Fitting a helical minibinder to the loops of a glutathione peroxidase

A surface made mostly of loops poses an awkward chemical problem. Aromatic and aliphatic side chains lie among charged groups and exposed backbone, so covering the greasy parts can also cut polar atoms off from water. The site studied here, on a glutathione peroxidase from Psoroptidia, was of this kind, and the binder was an 85-residue miniprotein with four helices.

Target sequence: MSGDSDWKSKETIYDFSAKDIDGNDVSMEKYKGHPLLVVNVATHCGLTKANYKQLNELYDQFEEKGLKIAAFPCNQFGGQEPGCDVEIKEFIKKNGVRFDMFAKIDVNGDSAHPMYKWLKAKQHGFLGFDGIKWNFTKFLVNKEGRAIKRYAPTVEPKNIEPDIVNIL

Starting binder sequence: GEAEENEKFMMKYLGIEEQAKKDVAKLNSEEDVMAKAKELVAKIRDLKRNSDSPLFKQLISEEFDDDKEMYKKIEKGIRREMAKR

Every structure and outcome described here was computed, and none was measured.

In the starting model, binder helix 1 ran from the target's Gly46 and Gln80, past Trp134 and Lys133, to Phe126. Helix 3 met target Phe77, Trp134 and the stretch from Phe129 to Gly131, while helices 2 and 4 lay against target Leu127 and, for helix 4, Phe126. At each step a script made one or more swaps in the working design, the best binder so far, and the variant was compared with it.

Step 1, Gly77Ser, left the ranking essentially unchanged. The glycine, in binder helix 4, had only grazed target Leu127, whereas serine rested against that residue and hydrogen bonded to its backbone. A small hydroxyl is a natural partner for an exposed peptide group, but the added bond brought no clear benefit, and the swap was not kept.

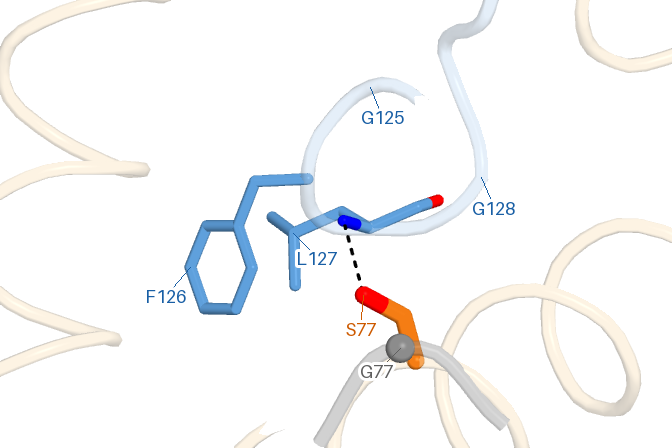
Gly77Ser beside target Gly125 to Gly128, with the old side chain in gray, the new one in orange and target residues in blue, as in all close-ups. Dashes in these pictures mark polar contacts in a single prediction; only those that persist from model to model count as bonds in the text.

Step 2, Met10Gln + Leu55Ile, ranked far worse. Met10 in binder helix 1 had lain across target Lys133 and Trp134. Glutamine still touched the tryptophan but met Lys133 through a backbone hydrogen bond instead. In helix 3, Leu55 had contacted target Phe77 and Trp134, while isoleucine reached only Gly78. Both swaps traded away nonpolar contact around Trp134, a plausible cause, though their shares could not be separated.

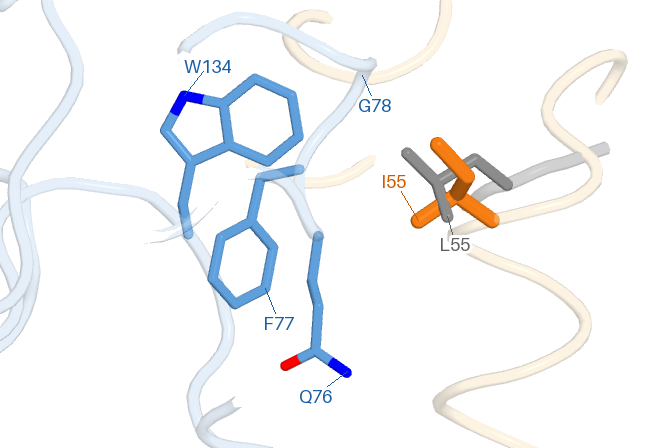
Leu55Ile with target Gln76, Phe77, Gly78 and Trp134.

In step 3, Glu7Ile + Val24Ala ranked worse. Glu7, in binder helix 1, had hydrogen bonded to the target's Gly46 backbone and to Gln80 while leaning on Trp134. Isoleucine touched target Leu47 and Trp134 but could form neither bond. Further along the helix, alanine gave up the faint contact of Val24 with target Phe126. The change at position 7 looked the larger one, though it was not tested alone here.

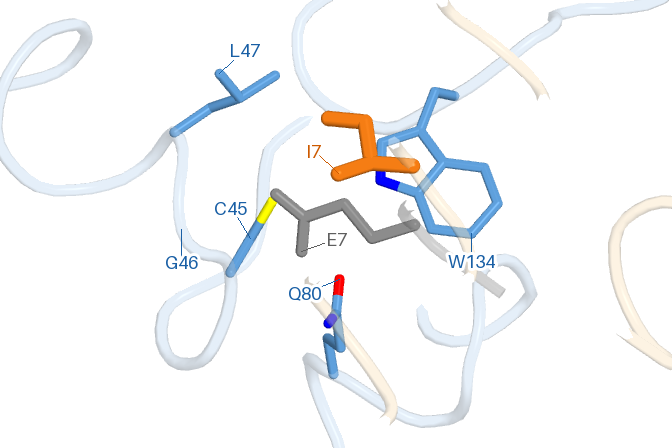
Glu7Ile with target Cys45, Gly46, Leu47, Gln80 and Trp134.

Step 4, Tyr13Ile + Lys21Phe + Lys73Met + Gly77Trp, was predicted to be severely damaging. No reliable binding arrangement emerged, so there were no new contacts to inspect. In binder helix 1, Tyr13 had covered target Phe129 and Lys133, and Lys21 had touched Phe126. Positions 73 and 77 in helix 4 had just skirted target Leu127. Tryptophan in a glycine's space might have crowded that loop, but any of the four swaps could have contributed.

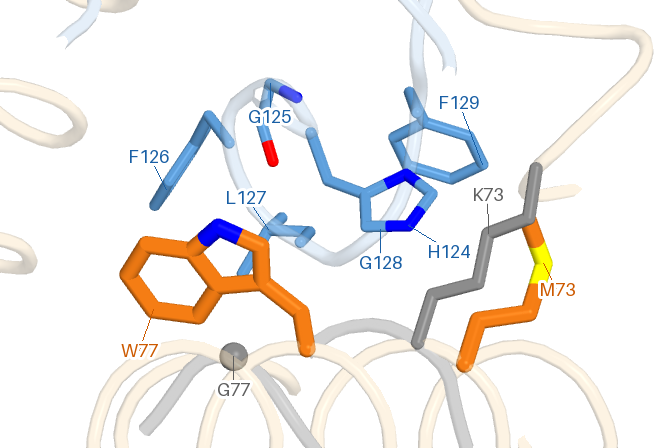
Gly77Trp and Lys73Met beside target His124 to Phe129.

Step 5, Ala3Val + Leu55Arg + Phe64Tyr + Glu81Asp, was predicted to be tolerated, with no clear gain. Binder Val3 picked up target Gly78, and Asp81 stayed against target Phe126. Tyr64, in helix 3, exchanged the phenylalanine's contact with target Phe129 for a hydrogen bond to the Leu127 backbone. Against this, binder Arg55 made no lasting contact and Glu7 lost its hydrogen bonds. Gains and losses may have cancelled, and the starting sequence remained the working design.

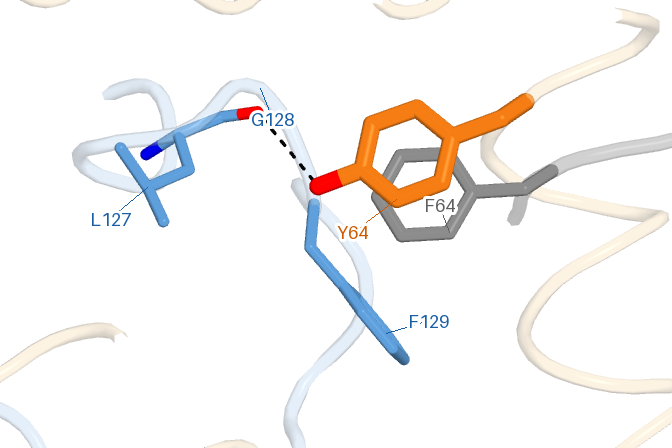
Phe64Tyr with target Leu127, Gly128 and Phe129.

Step 6, Leu14Val + Glu17Asn + Leu59Pro + Glu81Trp, ranked far worse and yielded no trustworthy complex. Binder Leu14 had reached target Lys133, Pro153 and Thr154, and Glu17 had formed a salt bridge with Lys133 while touching Phe126 and Leu127. Valine is shorter than leucine, and asparagine has no charge to offer a lysine. Proline could also have disrupted helix 3 where Leu59 had met target Phe77 and Trp134, and tryptophan added bulk beside target Phe126. The cause could not be narrowed further.

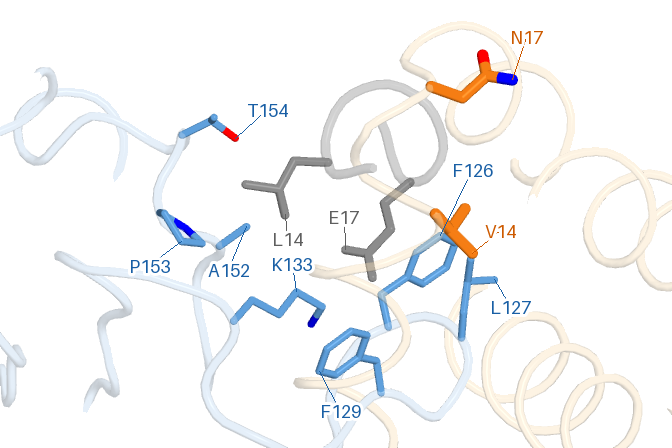
Glu17Asn and Leu14Val, overlaid on the working design's pose, with target Phe126, Leu127, Phe129, Lys133 and Ala152 to Thr154.

Step 7 combined Leu14Ala + Leu55Gln, and the predicted damage was large. Again the binder could not be placed with confidence. The swaps shortened the leucine facing target Pro153 and Thr154 and put a polar group where the other leucine had faced Phe77 and Trp134. Since arginine at binder position 55 had been tolerated in step 5, polarity there was unlikely to be the whole explanation.

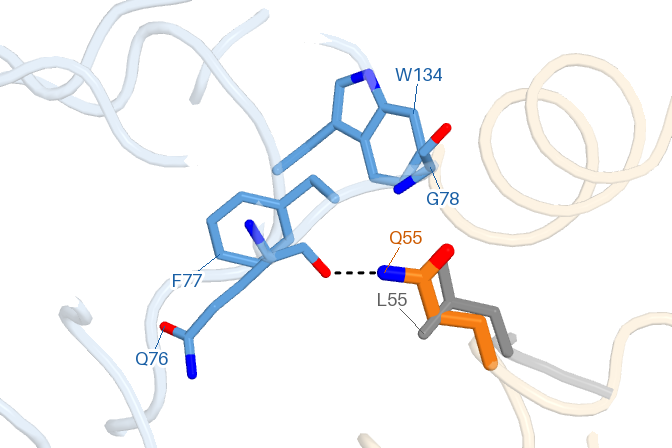
Leu55Gln with target Gln76, Phe77, Gly78 and Trp134.

Step 8, Asn6Asp, ranked better. The asparagine, near the start of binder helix 1, had only brushed target Gly78 and Trp134. Aspartate settled against Trp134, and binder Ala3 came into contact with Gly78. A negative charge often stabilizes the amino-terminal end of a helix, which may have helped seat it, since no new salt bridge accounted for the gain. Asp6 was carried forward in the new working design.

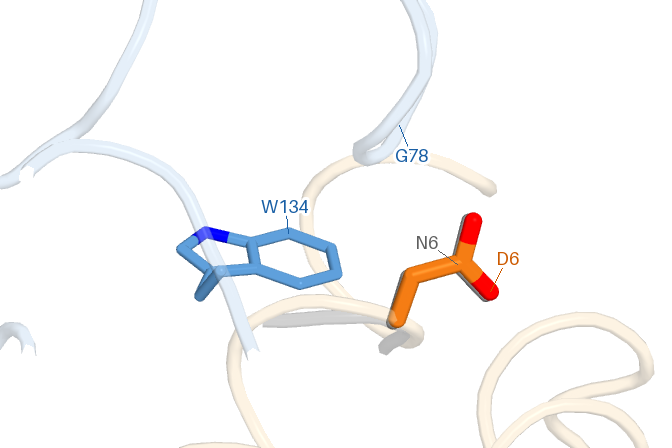
Asn6Asp with target Gly78 and Trp134.

Step 9, Tyr13Phe, ranked worse. The ring still lay against target Phe129 and Lys133, so the local contacts did not explain the result. Elsewhere, binder Glu7 lost its bond to the target's Gly46 backbone and Met11 lost touch with target Leu47. The tyrosine hydroxyl may have influenced how helix 1 sat, or suited a partly wet edge of the interface.

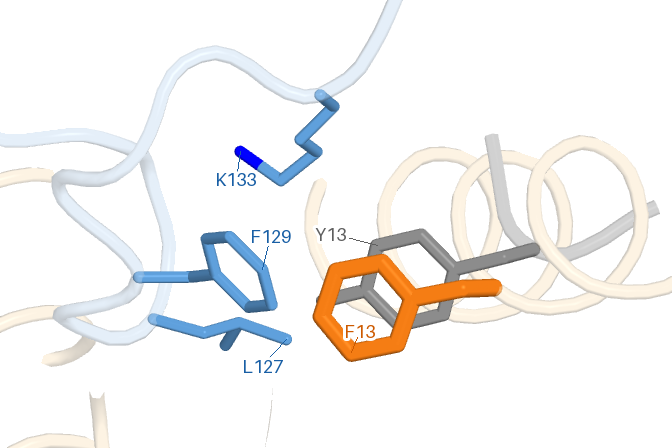
Tyr13Phe with target Leu127, Phe129 and Lys133.

Step 10, Glu7Asp + Glu63Gly, was predicted to be damaging. Binder Asp7 preserved the hydrogen bonds to target Gly46 and Gln80 and bonded to Trp134 as well. In helix 3, however, Glu63 had touched target Phe129 and Asp130 and bonded to the backbone of Asp130 and Gly131, and glycine did none of this. Glycine also tends to loosen helices. Position 63 was thus the likelier culprit, although the shorter acid at position 7 could not be cleared.

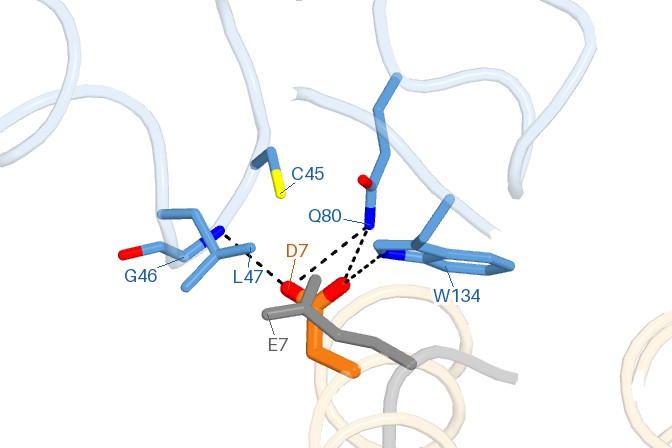
Glu7Asp with target Cys45, Gly46, Leu47, Gln80 and Trp134.

In step 11, Glu7Thr + Tyr13Arg ranked far worse. Binder Thr7 scarcely reached target Gln80 and Trp134 and made none of the glutamate's hydrogen bonds. Arg13 no longer covered target Phe129 and brought a positive charge close to target Lys133. Repulsion there probably compounded the loss of the aromatic ring and of the acid at position 7.

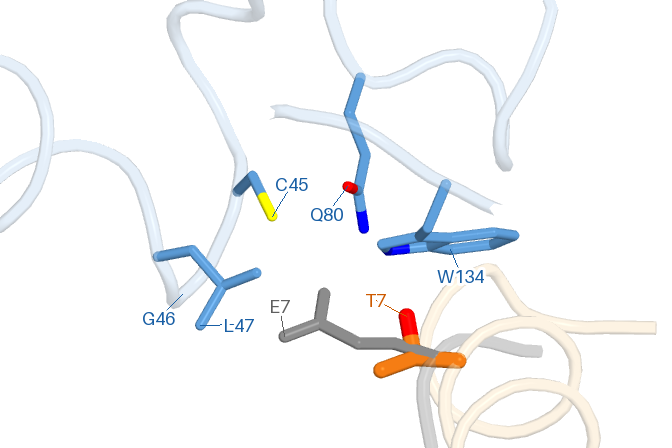
Glu7Thr with target Cys45, Gly46, Leu47, Gln80 and Trp134.

Step 12, Met10Leu + Lys73Arg, ranked worse. Binder Leu10 kept the methionine's partners, target Lys133 and Trp134, and Arg73 turned a marginal contact into a hydrogen bond with the target's Gly128 backbone. Yet binder Glu7 lost its hydrogen bonds, and Glu63 sat near the like charge of target Asp130. Branched leucine may have fitted less well than flexible methionine, but the swaps were not tested separately.

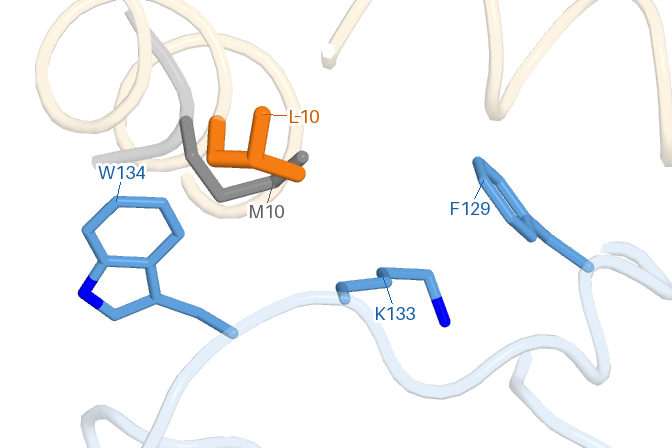
Met10Leu with target Phe129, Lys133 and Trp134.

Step 13, Ile60Glu, was predicted to be strongly damaging. Ile60 in binder helix 3 had rested on target Phe129, whereas glutamate made no stable contact and the binder shifted on the target. Binder Met70 and Lys73 moved against Phe129 and Glu63 paired with target Lys133, while Glu7 and Met11 lost their hold on target Gly46, Gln80 and Leu47. Burying a carboxylate is costly, so the charge probably disturbed a nonpolar pocket or the helix packing around it.

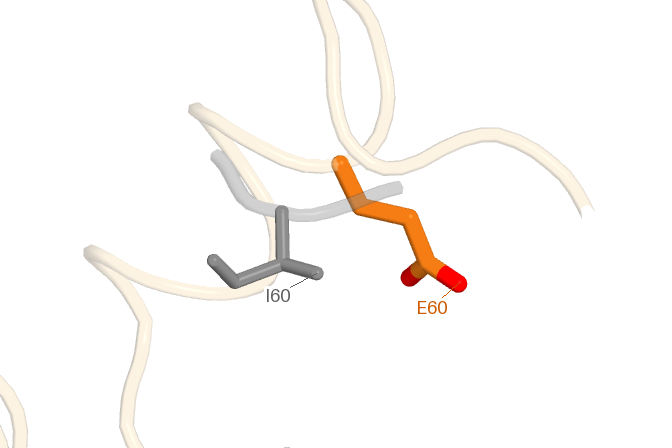
Ile60Glu, with the earlier binder overlaid on the variant's pose and no target residue near enough to be drawn.

Step 14, Glu7Thr + Leu14Ala, ranked worse. Binder Thr7 retained only a glancing contact with target Trp134, and Ala14 only one with Thr154, having left Lys133 and Pro153. Binder Met11 also came away from target Leu47 and Trp134. Shortening both side chains seemed to weaken the grip of helix 1. The setback was smaller than in step 7, so the effect of Leu14Ala apparently depended on the surrounding sequence.

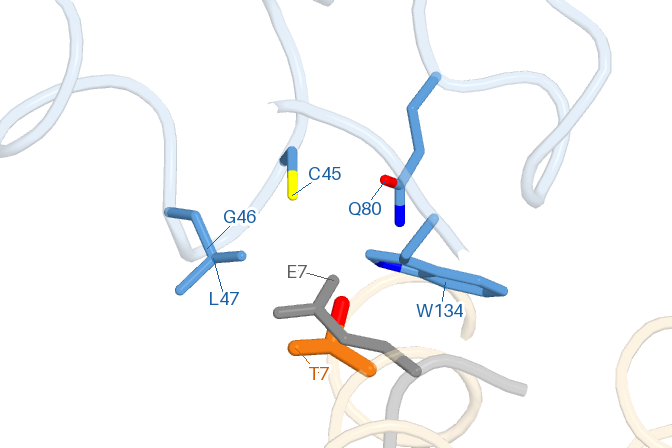
Glu7Thr beside target Cys45, Gly46, Leu47, Gln80 and Trp134.

Step 15 made Glu7Ile alone, and it ranked far worse. Isoleucine touched target Trp134, but the hydrogen bonds to Gly46 and Gln80 were gone, and binder Ala3 left target Gly78. This isolated a real preference in the predictions at position 7. A branched hydrocarbon was presumably a poor match for a spot lined with backbone and amide groups.

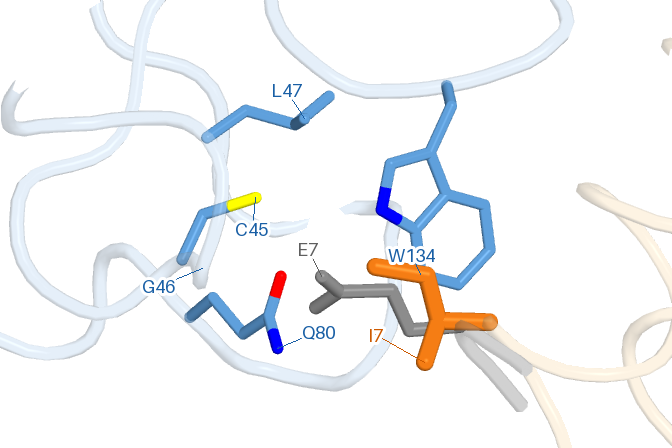
Glu7Ile beside target Cys45, Gly46, Leu47, Gln80 and Trp134.

Step 16, Leu59Ala + Phe64Tyr, was predicted to be advantageous. Binder Leu59 had by now only fringe contacts with the target, so alanine gave up little. Tyr64 left target Phe129, bonded to the Leu127 backbone as in step 5, and lay against Gly128. That bond was an attractive explanation, but neither swap was tried alone. Binder Glu7 lost its hydrogen bonds despite the gain, suggesting that those bonds were not the whole reason glutamate was preferred. Both swaps joined Asp6 in the working design.

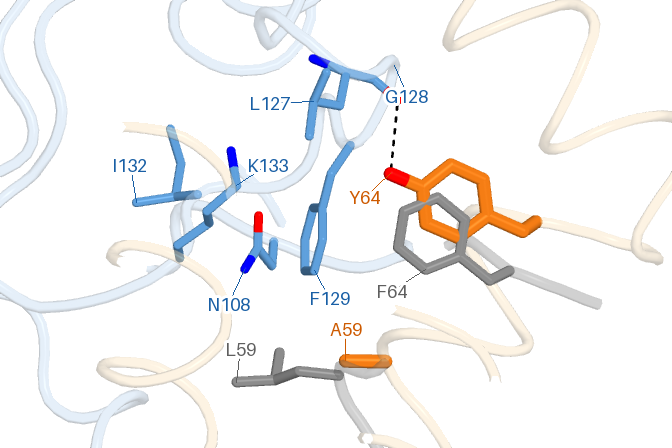
Phe64Tyr and Leu59Ala with target Asn108, Leu127 to Phe129, Ile132 and Lys133.

Step 17, Ala3Ser, made no appreciable difference to the ranking. At the tip of binder helix 1, serine touched target Gly78 just as alanine had, and its hydroxyl found no bonding partner on the target. Either small residue seemed to fit, and alanine stayed.

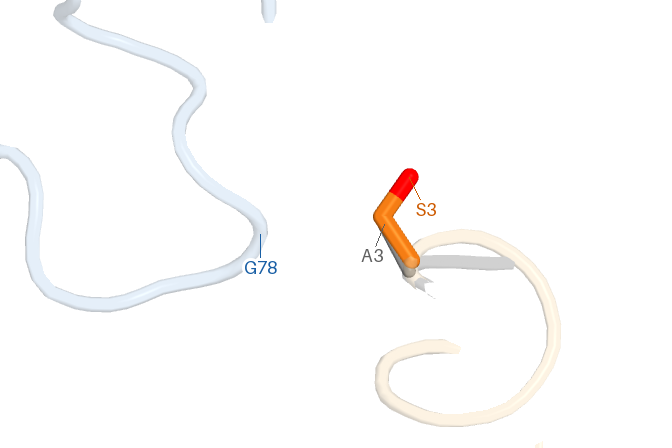
Ala3Ser with target Gly78.

Step 18, Gly15Ala + Leu55Glu + Glu63Asn + Gly77Ser, ranked better. Binder Ala15 did not engage the target, though it may have stiffened helix 1. Leu55 had drifted out of contact, and glutamate now met target Phe77 and bonded to the Gly78 backbone. Asn63 kept the backbone bonds to target Asp130 and Gly131 without placing a negative charge beside the aspartate. Ser77 touched target Phe126 and Leu127 and bonded to the Leu127 backbone. Binder Glu7 regained its hydrogen bonds, while Ile60 left target Phe129. No one swap could be credited, and all four were kept.

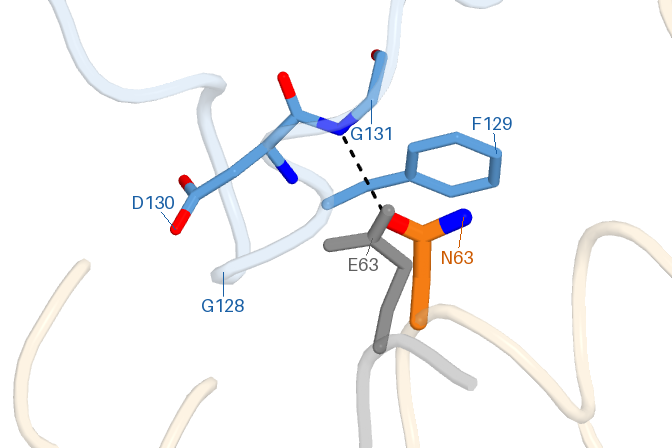
Glu63Asn with target Gly128, Phe129, Asp130 and Gly131.

This variant was the best overall. It carried Asn6Asp + Gly15Ala + Leu55Glu + Leu59Ala + Glu63Asn + Phe64Tyr + Gly77Ser, ranked far better than the start, and had a confidently predicted interface.

Final binder sequence: GEAEEDEKFMMKYLAIEEQAKKDVAKLNSEEDVMAKAKELVAKIRDLKRNSDSPEFKQAISENYDDDKEMYKKIEKSIRREMAKR

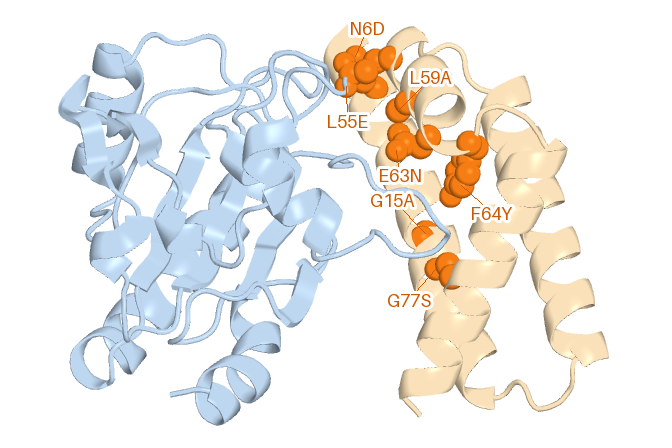
The final complex, with the target in pale blue, the binder in pale orange and side chains that differ from the start as orange spheres.

Taken together, the predictions favored a binder whose helix 1 carried much of the interface. They preferred Asp6 against target Trp134, Glu7 toward Gly46 and Gln80, and Tyr13 over Phe129 and Lys133. The best design also kept flexible Met10 and Met11 around target Trp134, Leu14 reaching Pro153 and Thr154, and Glu17 paired with Lys133, although positions 10, 14 and 17 were changed only in combinations and position 11 never. Around the target loop from Phe126 to Gly131, the favored pattern was nonpolar cover from binder Leu40 and Ile74, with neutral hydrogen-bonding groups from Asn63, Tyr64 and Ser77 addressing the backbone. Binder Glu55 bonded similarly to target Gly78. The clearest things to avoid were isoleucine at binder position 7, loss of the hydroxyl at 13 and an acid in place of Ile60. Combined swaps also argued against a positive charge at 13, a shortened side chain at 14 and glycine at 63.